# Editing a nanobody against a Methanomicrobiales nucleotide kinase

The target is a nucleotide kinase from Methanomicrobiales, or possibly one domain of it: MSKDISEISGRSSPLFIITGEQGEGKTTYLKQILDKLSNEDIRMSGIAAPGYFQDGLRSGFDLIDIATGKSTELCSIVKTPDSELYGRYYFMNSGISFGCNAILNPLKIGKTDLVVIDEVGRFELNGVMWAGCIDLLYEMNHPPMIWTVRRCFVDAVLKRWPYPKSVIVEINSVPQSDVIPEILHEIRQFRSISPLKCK

The starting binder is a nanobody (VHH): EVQLVESGGGVVQPGGSLRLSCAASGSISRNFFMAWYRQAPGKQRELVALIINRDIIESADSVKGRFTISRVNAKDTVYLQMNSLRPEDTALYYCYMAFFSSDGGSSYWGQGTLVTVSS

Here is the predicted structure of the unmutated complex.
Amino acid sequence: MSKDISEISGRSSPLFIITGEQGEGKTTYLKQILDKLSNEDIRMSGIAAPGYFQDGLRSGFDLIDIATGKSTELCSIVKTPDSELYGRYYFMNSGISFGCNAILNPLKIGKTDLVVIDEVGRFELNGVMWAGCIDLLYEMNHPPMIWTVRRCFVDAVLKRWPYPKSVIVEINSVPQSDVIPEILHEIRQFRSISPLKCK
Amino acid sequence: EVQLVESGGGVVQPGGSLRLSCAASGSISRNFFMAWYRQAPGKQRELVALIINRDIIESADSVKGRFTISRVNAKDTVYLQMNSLRPEDTALYYCYMAFFSSDGGSSYWGQGTLVTVSS
Repeated sequence: MSKDISEISGRSSPLFIITGEQGEGKTTYLKQILDKLSNEDIRMSGIAAPGYFQDGLRSGFDLIDIATGKSTELCSIVKTPDSELYGRYYFMNSGISFGCNAILNPLKIGKTDLVVIDEVGRFELNGVMWAGCIDLLYEMNHPPMIWTVRRCFVDAVLKRWPYPKSVIVEINSVPQSDVIPEILHEIRQFRSISPLKCK
Repeated sequence: EVQLVESGGGVVQPGGSLRLSCAASGSISRNFFMAWYRQAPGKQRELVALIINRDIIESADSVKGRFTISRVNAKDTVYLQMNSLRPEDTALYYCYMAFFSSDGGSSYWGQGTLVTVSS
């Protein structure tokens, strides 16, 4: 039975995809954008997932709630009772729940102008990690979003969640100074036609 | 291989209730994500309700307060309790589940169960 998700019609909301290869600095590029946007009157939410190293090897990822600045461990090479093995990392169930709440809660109370998801990739294409959060957002009149996506997954991600109004930002060829005005424009457009539902 | 089997669809009058169920069969890893989608004639498939990581439960605005998704502990079975049904809820309802696996996850669709709301 063919029940391909790609049969879902496209979403008209703006989406910025920051793309590059693993290790090319997508998270650093994202941080620099968010730092510059923080100088504007913009409420930002969602998640960032910086990796950490131990003895020269990437030993896991943390997860940062962008709205609050709070963090938790997402995954580690060290097993805990709350974790499940996924490739070479043990993913913490509490970390996953923390991330989903960081994505969803500010939207439910109307206190976000920009939603950030670092990173959308193979896990989400397979229906795990942030996929359910994205599915829910896809049904909403959500604000502009930024996703980080490895280059090899961009086409599959946009097939899974069609966004005709997507902007692909290749980190090696597009300076942040070119992108930030576009992001600000879309945020201002969203604010002007989508009044706050509650405070 | 995993197969998802839905049941509980049927014809009901406006204001009525139905309970859909979906069970996964086969030897499977830990269930991560369970959801119901629906597709009405001539419309796009849309999310109805979901459970993420066994503890995050959400529903689409169009059904909020009327539909409740739930799961059975220790089993890969999900339910959709549909109350206060309206003609616009008429659709083919699909179960969707995703599971953790060593390959980064796997996901499956059911065949769909038809819900018709008419007087």

Every structure and outcome below was computed, and none was measured. Residues are numbered sequentially along each chain, without an antibody numbering scheme.

The site on the target was mostly helical. One stretch ran through N93, I96, S97 and C100 to K108, and another held G132, C133, D135, L136 and E139. Beside them lay a strand carrying E84 and Y86, and a helix-and-loop segment from R122 to M129. Each candidate was built on the best design so far, called the parent sequence.

## Candidate 1: G104→D

Adding G104→D to the binder was expected to make binding weaker. In CDR3, the glycine's backbone had hydrogen-bonded to the target's Y86. Aspartate instead rested against the target's R122 and made a backbone hydrogen bond to N126. Glycine allows backbone shapes that other residues resist, so the loop may have settled less comfortably. The edit was dropped.

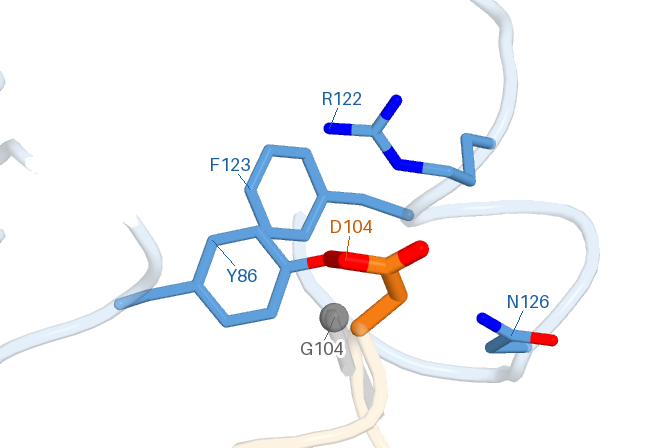
G104→D near the target's Y86, R122, F123 and N126, with the old side chain in gray, the new one in orange and target residues in blue. Only one of the repeated predictions is pictured each time, with dashes for its possible hydrogen bonds; some don't hold up in repeat predictions, and the text doesn't count them.

## Candidate 2: L50→P/I56→L

Binding-wise, the L50→P/I56→L variant was predicted to be badly impaired. Both positions are in CDR2, where L50 had packed against the target's G132, and I56 against S97, C100 and N101. The variant could not be placed reliably on the target. Proline may have distorted the backbone, but the leucine edit could also have contributed. Neither was kept.

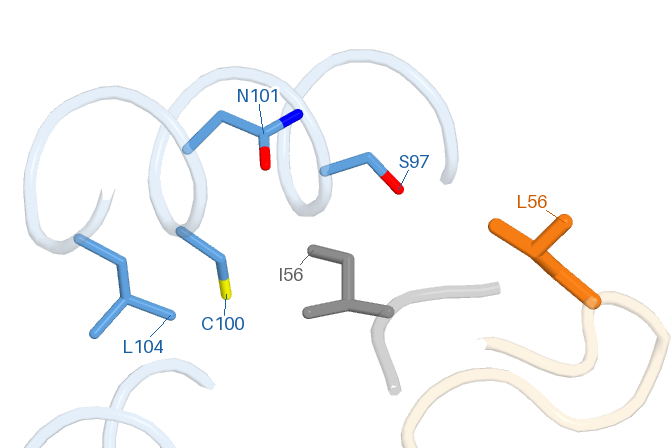
I56→L, overlaid on the earlier design's pose, with the target's S97, C100, N101 and L104.

## Candidate 3: F100→P

The F100→P variant was predicted to associate with the target more readily than the parent sequence. This CDR3 phenylalanine had touched the target's Y86 and I96, whereas proline lay against E84 and Y86. Next door, the binder's S101 gained a backbone-to-backbone hydrogen bond with the target's G87. Proline's rigidity may have held the loop in a useful shape. This became the parent sequence.

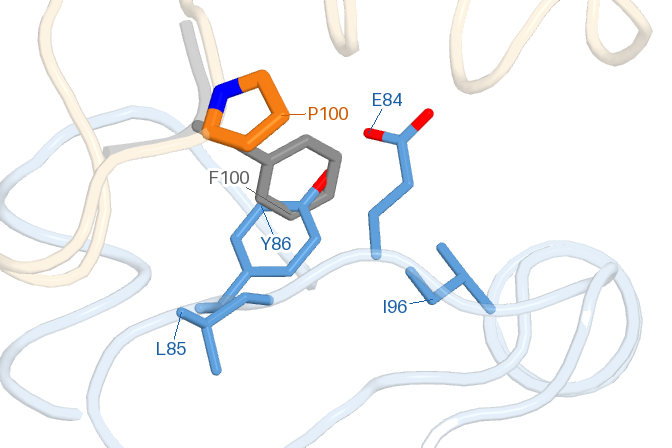
F100→P beside the target's E84, L85, Y86 and I96.

## Candidate 4: E58→Y

Introducing E58→Y was expected to weaken binding sharply. The CDR2 glutamate had leaned on the target's K108 and L136 and formed a salt bridge with K108. Tyrosine preserved the packing but could not pair charges, which suggested that the salt bridge was the valuable part. E58 stayed.

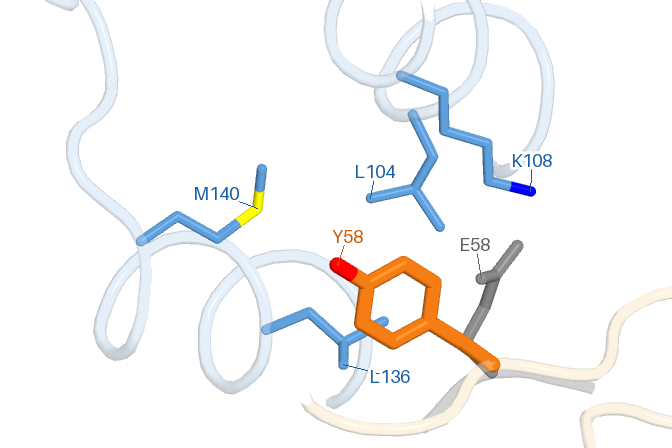
E58→Y among the target's L104, K108, L136 and M140.

## Candidate 5: G105→I/S107→M

For G105→I/S107→M, modelled binding was far poorer. In CDR3, G105 had only grazed the target's N126 and V128, and S107 had grazed N126. With the larger hydrophobic side chains, no dependable complex emerged. Crowding by the branched isoleucine was one possibility, though the edits were not tested separately. Both were discarded.

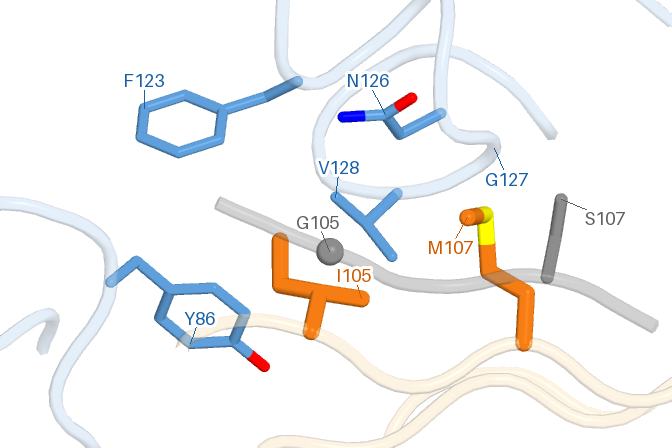
G105→I/S107→M with the target's Y86, F123, N126, G127 and V128.

## Candidate 6: S106→A

The S106→A variant was computed to associate about as readily as the parent sequence. Serine and alanine alike just brushed the target's N126, so this CDR3 hydroxyl appeared to contribute little. The parent sequence was retained.

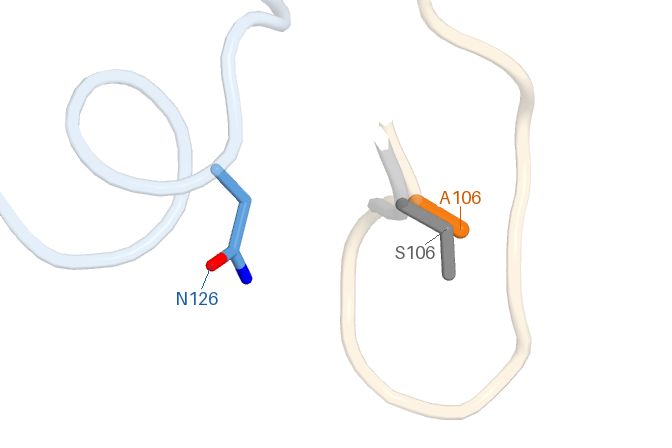
S106→A next to the target's N126.

## Candidate 7: I52→K/P100→D

Adding I52→K/P100→D was expected to make binding much weaker. I52 in CDR2 had covered the target's C100 and G132, while the binder's P100 had sat against E84 and Y86. The variant's position on the target was uncertain. Either edit could plausibly have done harm: lysine would bring a charge to a nonpolar patch, and aspartate would approach the like-charged E84. Neither went forward.

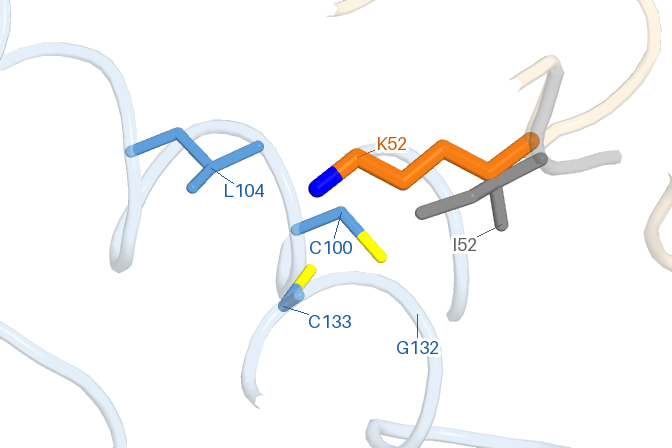
I52→K, superimposed on the earlier design's pose, with the target's C100, L104, G132 and C133.

## Candidate 8: R54→H

In predicted binding, the R54→H variant was essentially unchanged. Neither residue at this CDR2 position held a consistent contact with the target. A hydrogen bond appeared elsewhere, between the binder's Q44 and the target's R11, with no evident benefit. R54 remained.

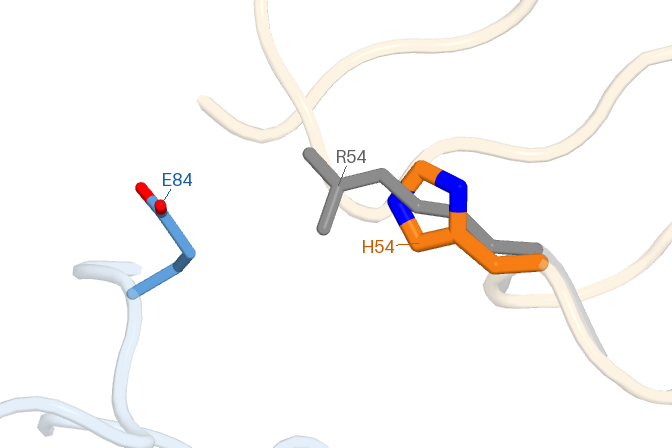
R54→H with the target's E84.

## Candidate 9: L50→T

The L50→T variant was predicted to associate less readily than the parent sequence. Leucine had packed on the target's G132, but the shorter, more polar threonine touched L136 instead. The binder's Q44 bonded to the target's R11 and its E58 reached L104, yet F32 in CDR1 lost its packing against the target's I96, V128 and M129. Leucine may therefore have helped seat the wider hydrophobic interface, and it was kept.

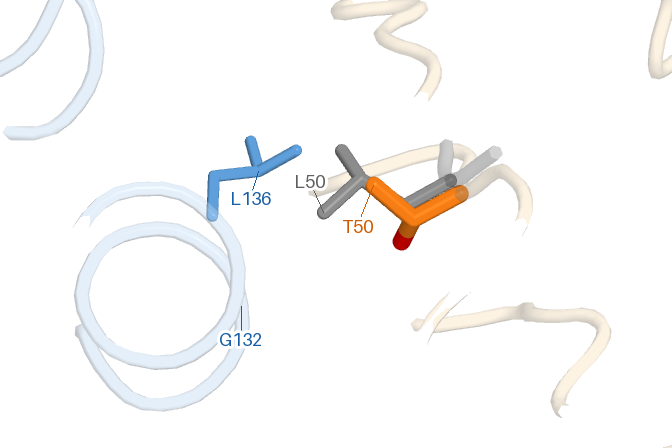
L50→T near the target's G132 and L136.

## Candidate 10: G104→E

Putting G104→E into the binder was expected to weaken binding greatly. In this parent sequence, the glycine lay lightly against the target's Y86, G87, F123, N126 and V128. Glutamate packed on R122 and F123, formed a salt bridge with R122 and made a backbone hydrogen bond to N126.

Those attractive-looking contacts did not explain the result. As with aspartate, the cost may have come from losing glycine's flexibility or from confining a negative charge. The edit was rejected.

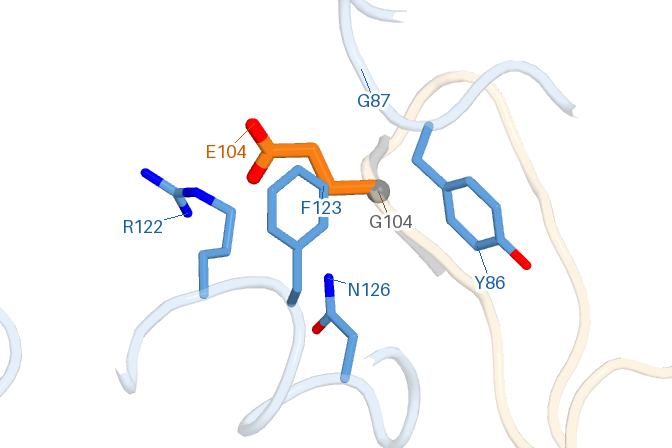
G104→E with the target's Y86, G87, R122, F123 and N126.

## Candidate 11: N53→H/S107→Q

Binding-wise, the N53→H/S107→Q variant was predicted to be improved. In CDR2, N53 had hydrogen-bonded to the target's S97 and the backbone of N93. Histidine hydrogen-bonded to N93 and packed against both N93 and I96. In CDR3, glutamine replaced serine's glancing contact with packing on the target's N126 and a hydrogen bond to the backbone of L125.

The binder's R30 lost its packing on the target's E84, and I52 lost its packing on C100. Combining hydrogen bonds with more contact surface may have outweighed those losses, although neither edit could be credited alone. Both entered the parent sequence.

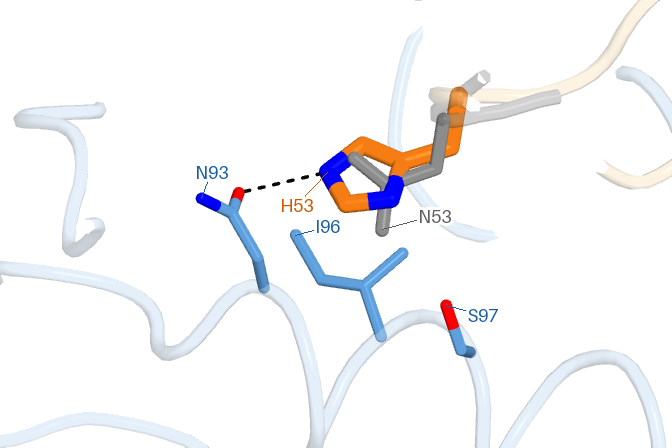
N53→H beside the target's N93, I96 and S97.

## Candidate 12: L50→W

The L50→W variant was computed to associate far less readily than the parent sequence. Like threonine, tryptophan left the target's G132 for L136. The framework's L47 also lost contact with the target's E139, though the binder's H53 gained a hydrogen bond to the backbone of N93. With both smaller and larger replacements faring worse, leucine seemed well sized for the surface over G132. It stayed.

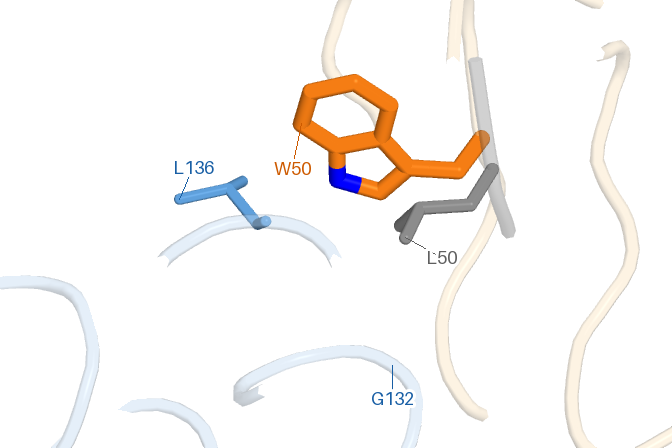
L50→W near the target's G132 and L136.

## Candidate 13: F33→N/P100→R

Adding F33→N/P100→R was expected to make binding tighter. In CDR1, F33 had packed on the target's G132, whereas asparagine hydrogen-bonded to the backbone of G127. Arginine preserved proline's packing on the target's E84 and Y86 and added a salt bridge to E84.

Elsewhere, the binder's H53 gained a hydrogen bond to the target's S97, and the framework's E46 no longer sat near the like-charged E139. Hydrogen bonds were lost from the binder's Y37 to D135 and from its D103 backbone to N126. Better polar and charge matching may explain the gain, but the edits' shares were unresolved. Both were carried forward.

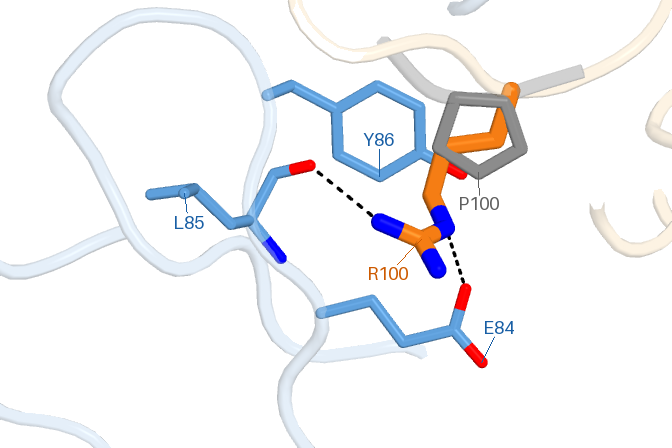
P100→R against the target's E84, L85 and Y86.

## Candidate 14: H53→K/R100→Y

For H53→K/R100→Y, predicted binding was severely impaired. Lysine kept histidine's contacts with the target's N93 and I96, lost the hydrogen bond to S97 and formed a salt bridge with E84. Tyrosine still packed on E84 and Y86 but lacked arginine's salt bridge.

The binder also shifted: F32 left the target's Y86, I52 left C133, and L50 picked up L136. Reaching E84 from CDR2 instead of CDR3 may have pulled the binder out of register. The pair was dropped.

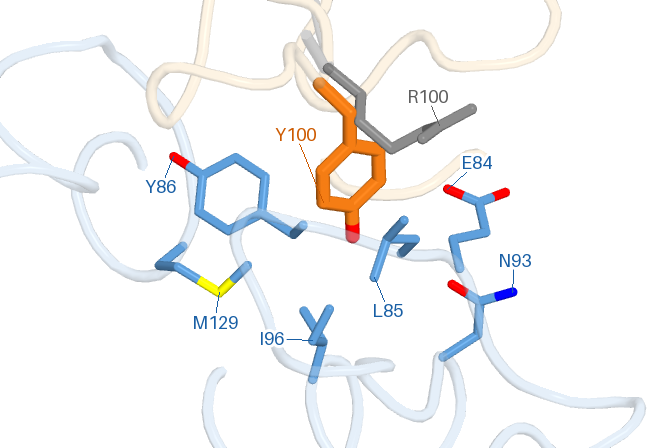
R100→Y with the target's E84, L85, Y86, N93, I96 and M129.

## Candidate 15: F32→Y/N33→L

The F32→Y/N33→L variant was predicted to associate much less readily than the parent sequence. In CDR1, F32 had nestled among the target's Y86, I96, V128 and M129, and N33 had bonded to the backbone of G127. No trustworthy pose was found for the variant. Tyrosine's hydroxyl might have fitted poorly in that hydrophobic cluster, and leucine's side chain cannot hydrogen-bond. Either could have mattered, and neither was kept.

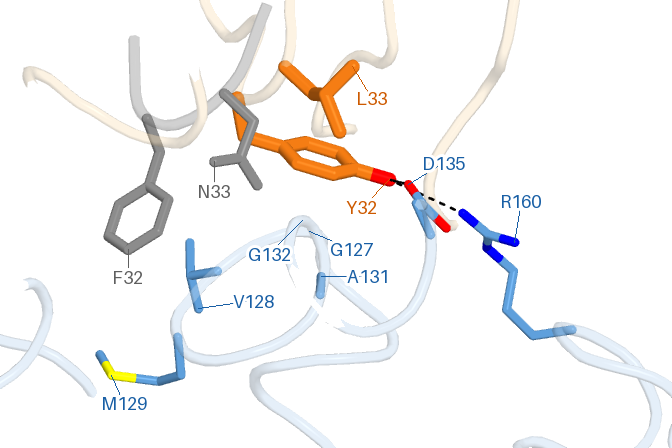
F32→Y/N33→L with the target's G127, V128, M129, A131, G132, D135 and R160.

## What this target wants

The best design overall was candidate 13, carrying F33→N/N53→H/P100→R/S107→Q, with position 100 having begun as phenylalanine. It had a confidently modelled interface and was predicted to bind far better than the start.

Its sequence: EVQLVESGGGVVQPGGSLRLSCAASGSISRNFNMAWYRQAPGKQRELVALIIHRDIIESADSVKGRFTISRVNAKDTVYLQMNSLRPEDTALYYCYMAFRSSDGGSQYWGQGTLVTVSS

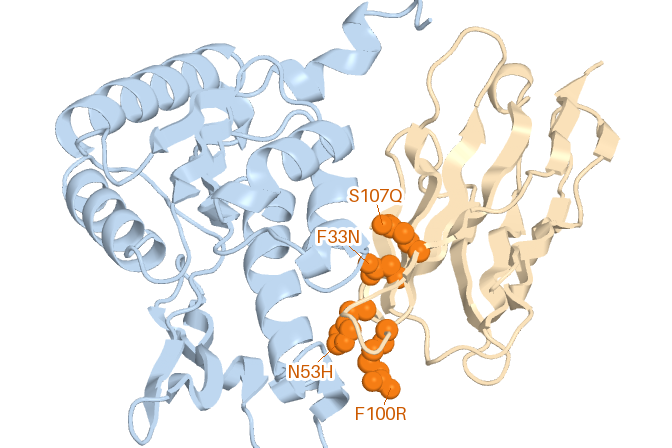
The whole final complex, with the target in pale blue, the binder in pale orange and side chains that differ from the start as orange spheres.

The predictions favored a hydrophobic center. The binder's F32 met the target's Y86, I96, V128 and M129, while L50 and I52 covered G132 and its surroundings. The binder's I56 on C100, A98 on G127, and L47 on L136 and E139 extended that packing.

Around this center, they favored an acid at binder position 58 facing the target's K108, and arginine at binder position 100 facing E84. Polar side chains supplied hydrogen bonds: the binder's N33 to the G127 backbone, H53 to N93 and S97, and Q107 to the L125 backbone. Those residues and R100 arrived in pairs, so their individual worth remained uncertain. Binder positions 54 and 106 tolerated the edits tried.

The predictions argued against resizing the binder's L50, removing E58's charge or replacing G104 with an acid, even one that forms a salt bridge. More tentatively, since the evidence came from paired edits, they disfavored a charge at binder position 52, an acid at 100, added bulk at 105 and a hydroxyl on F32.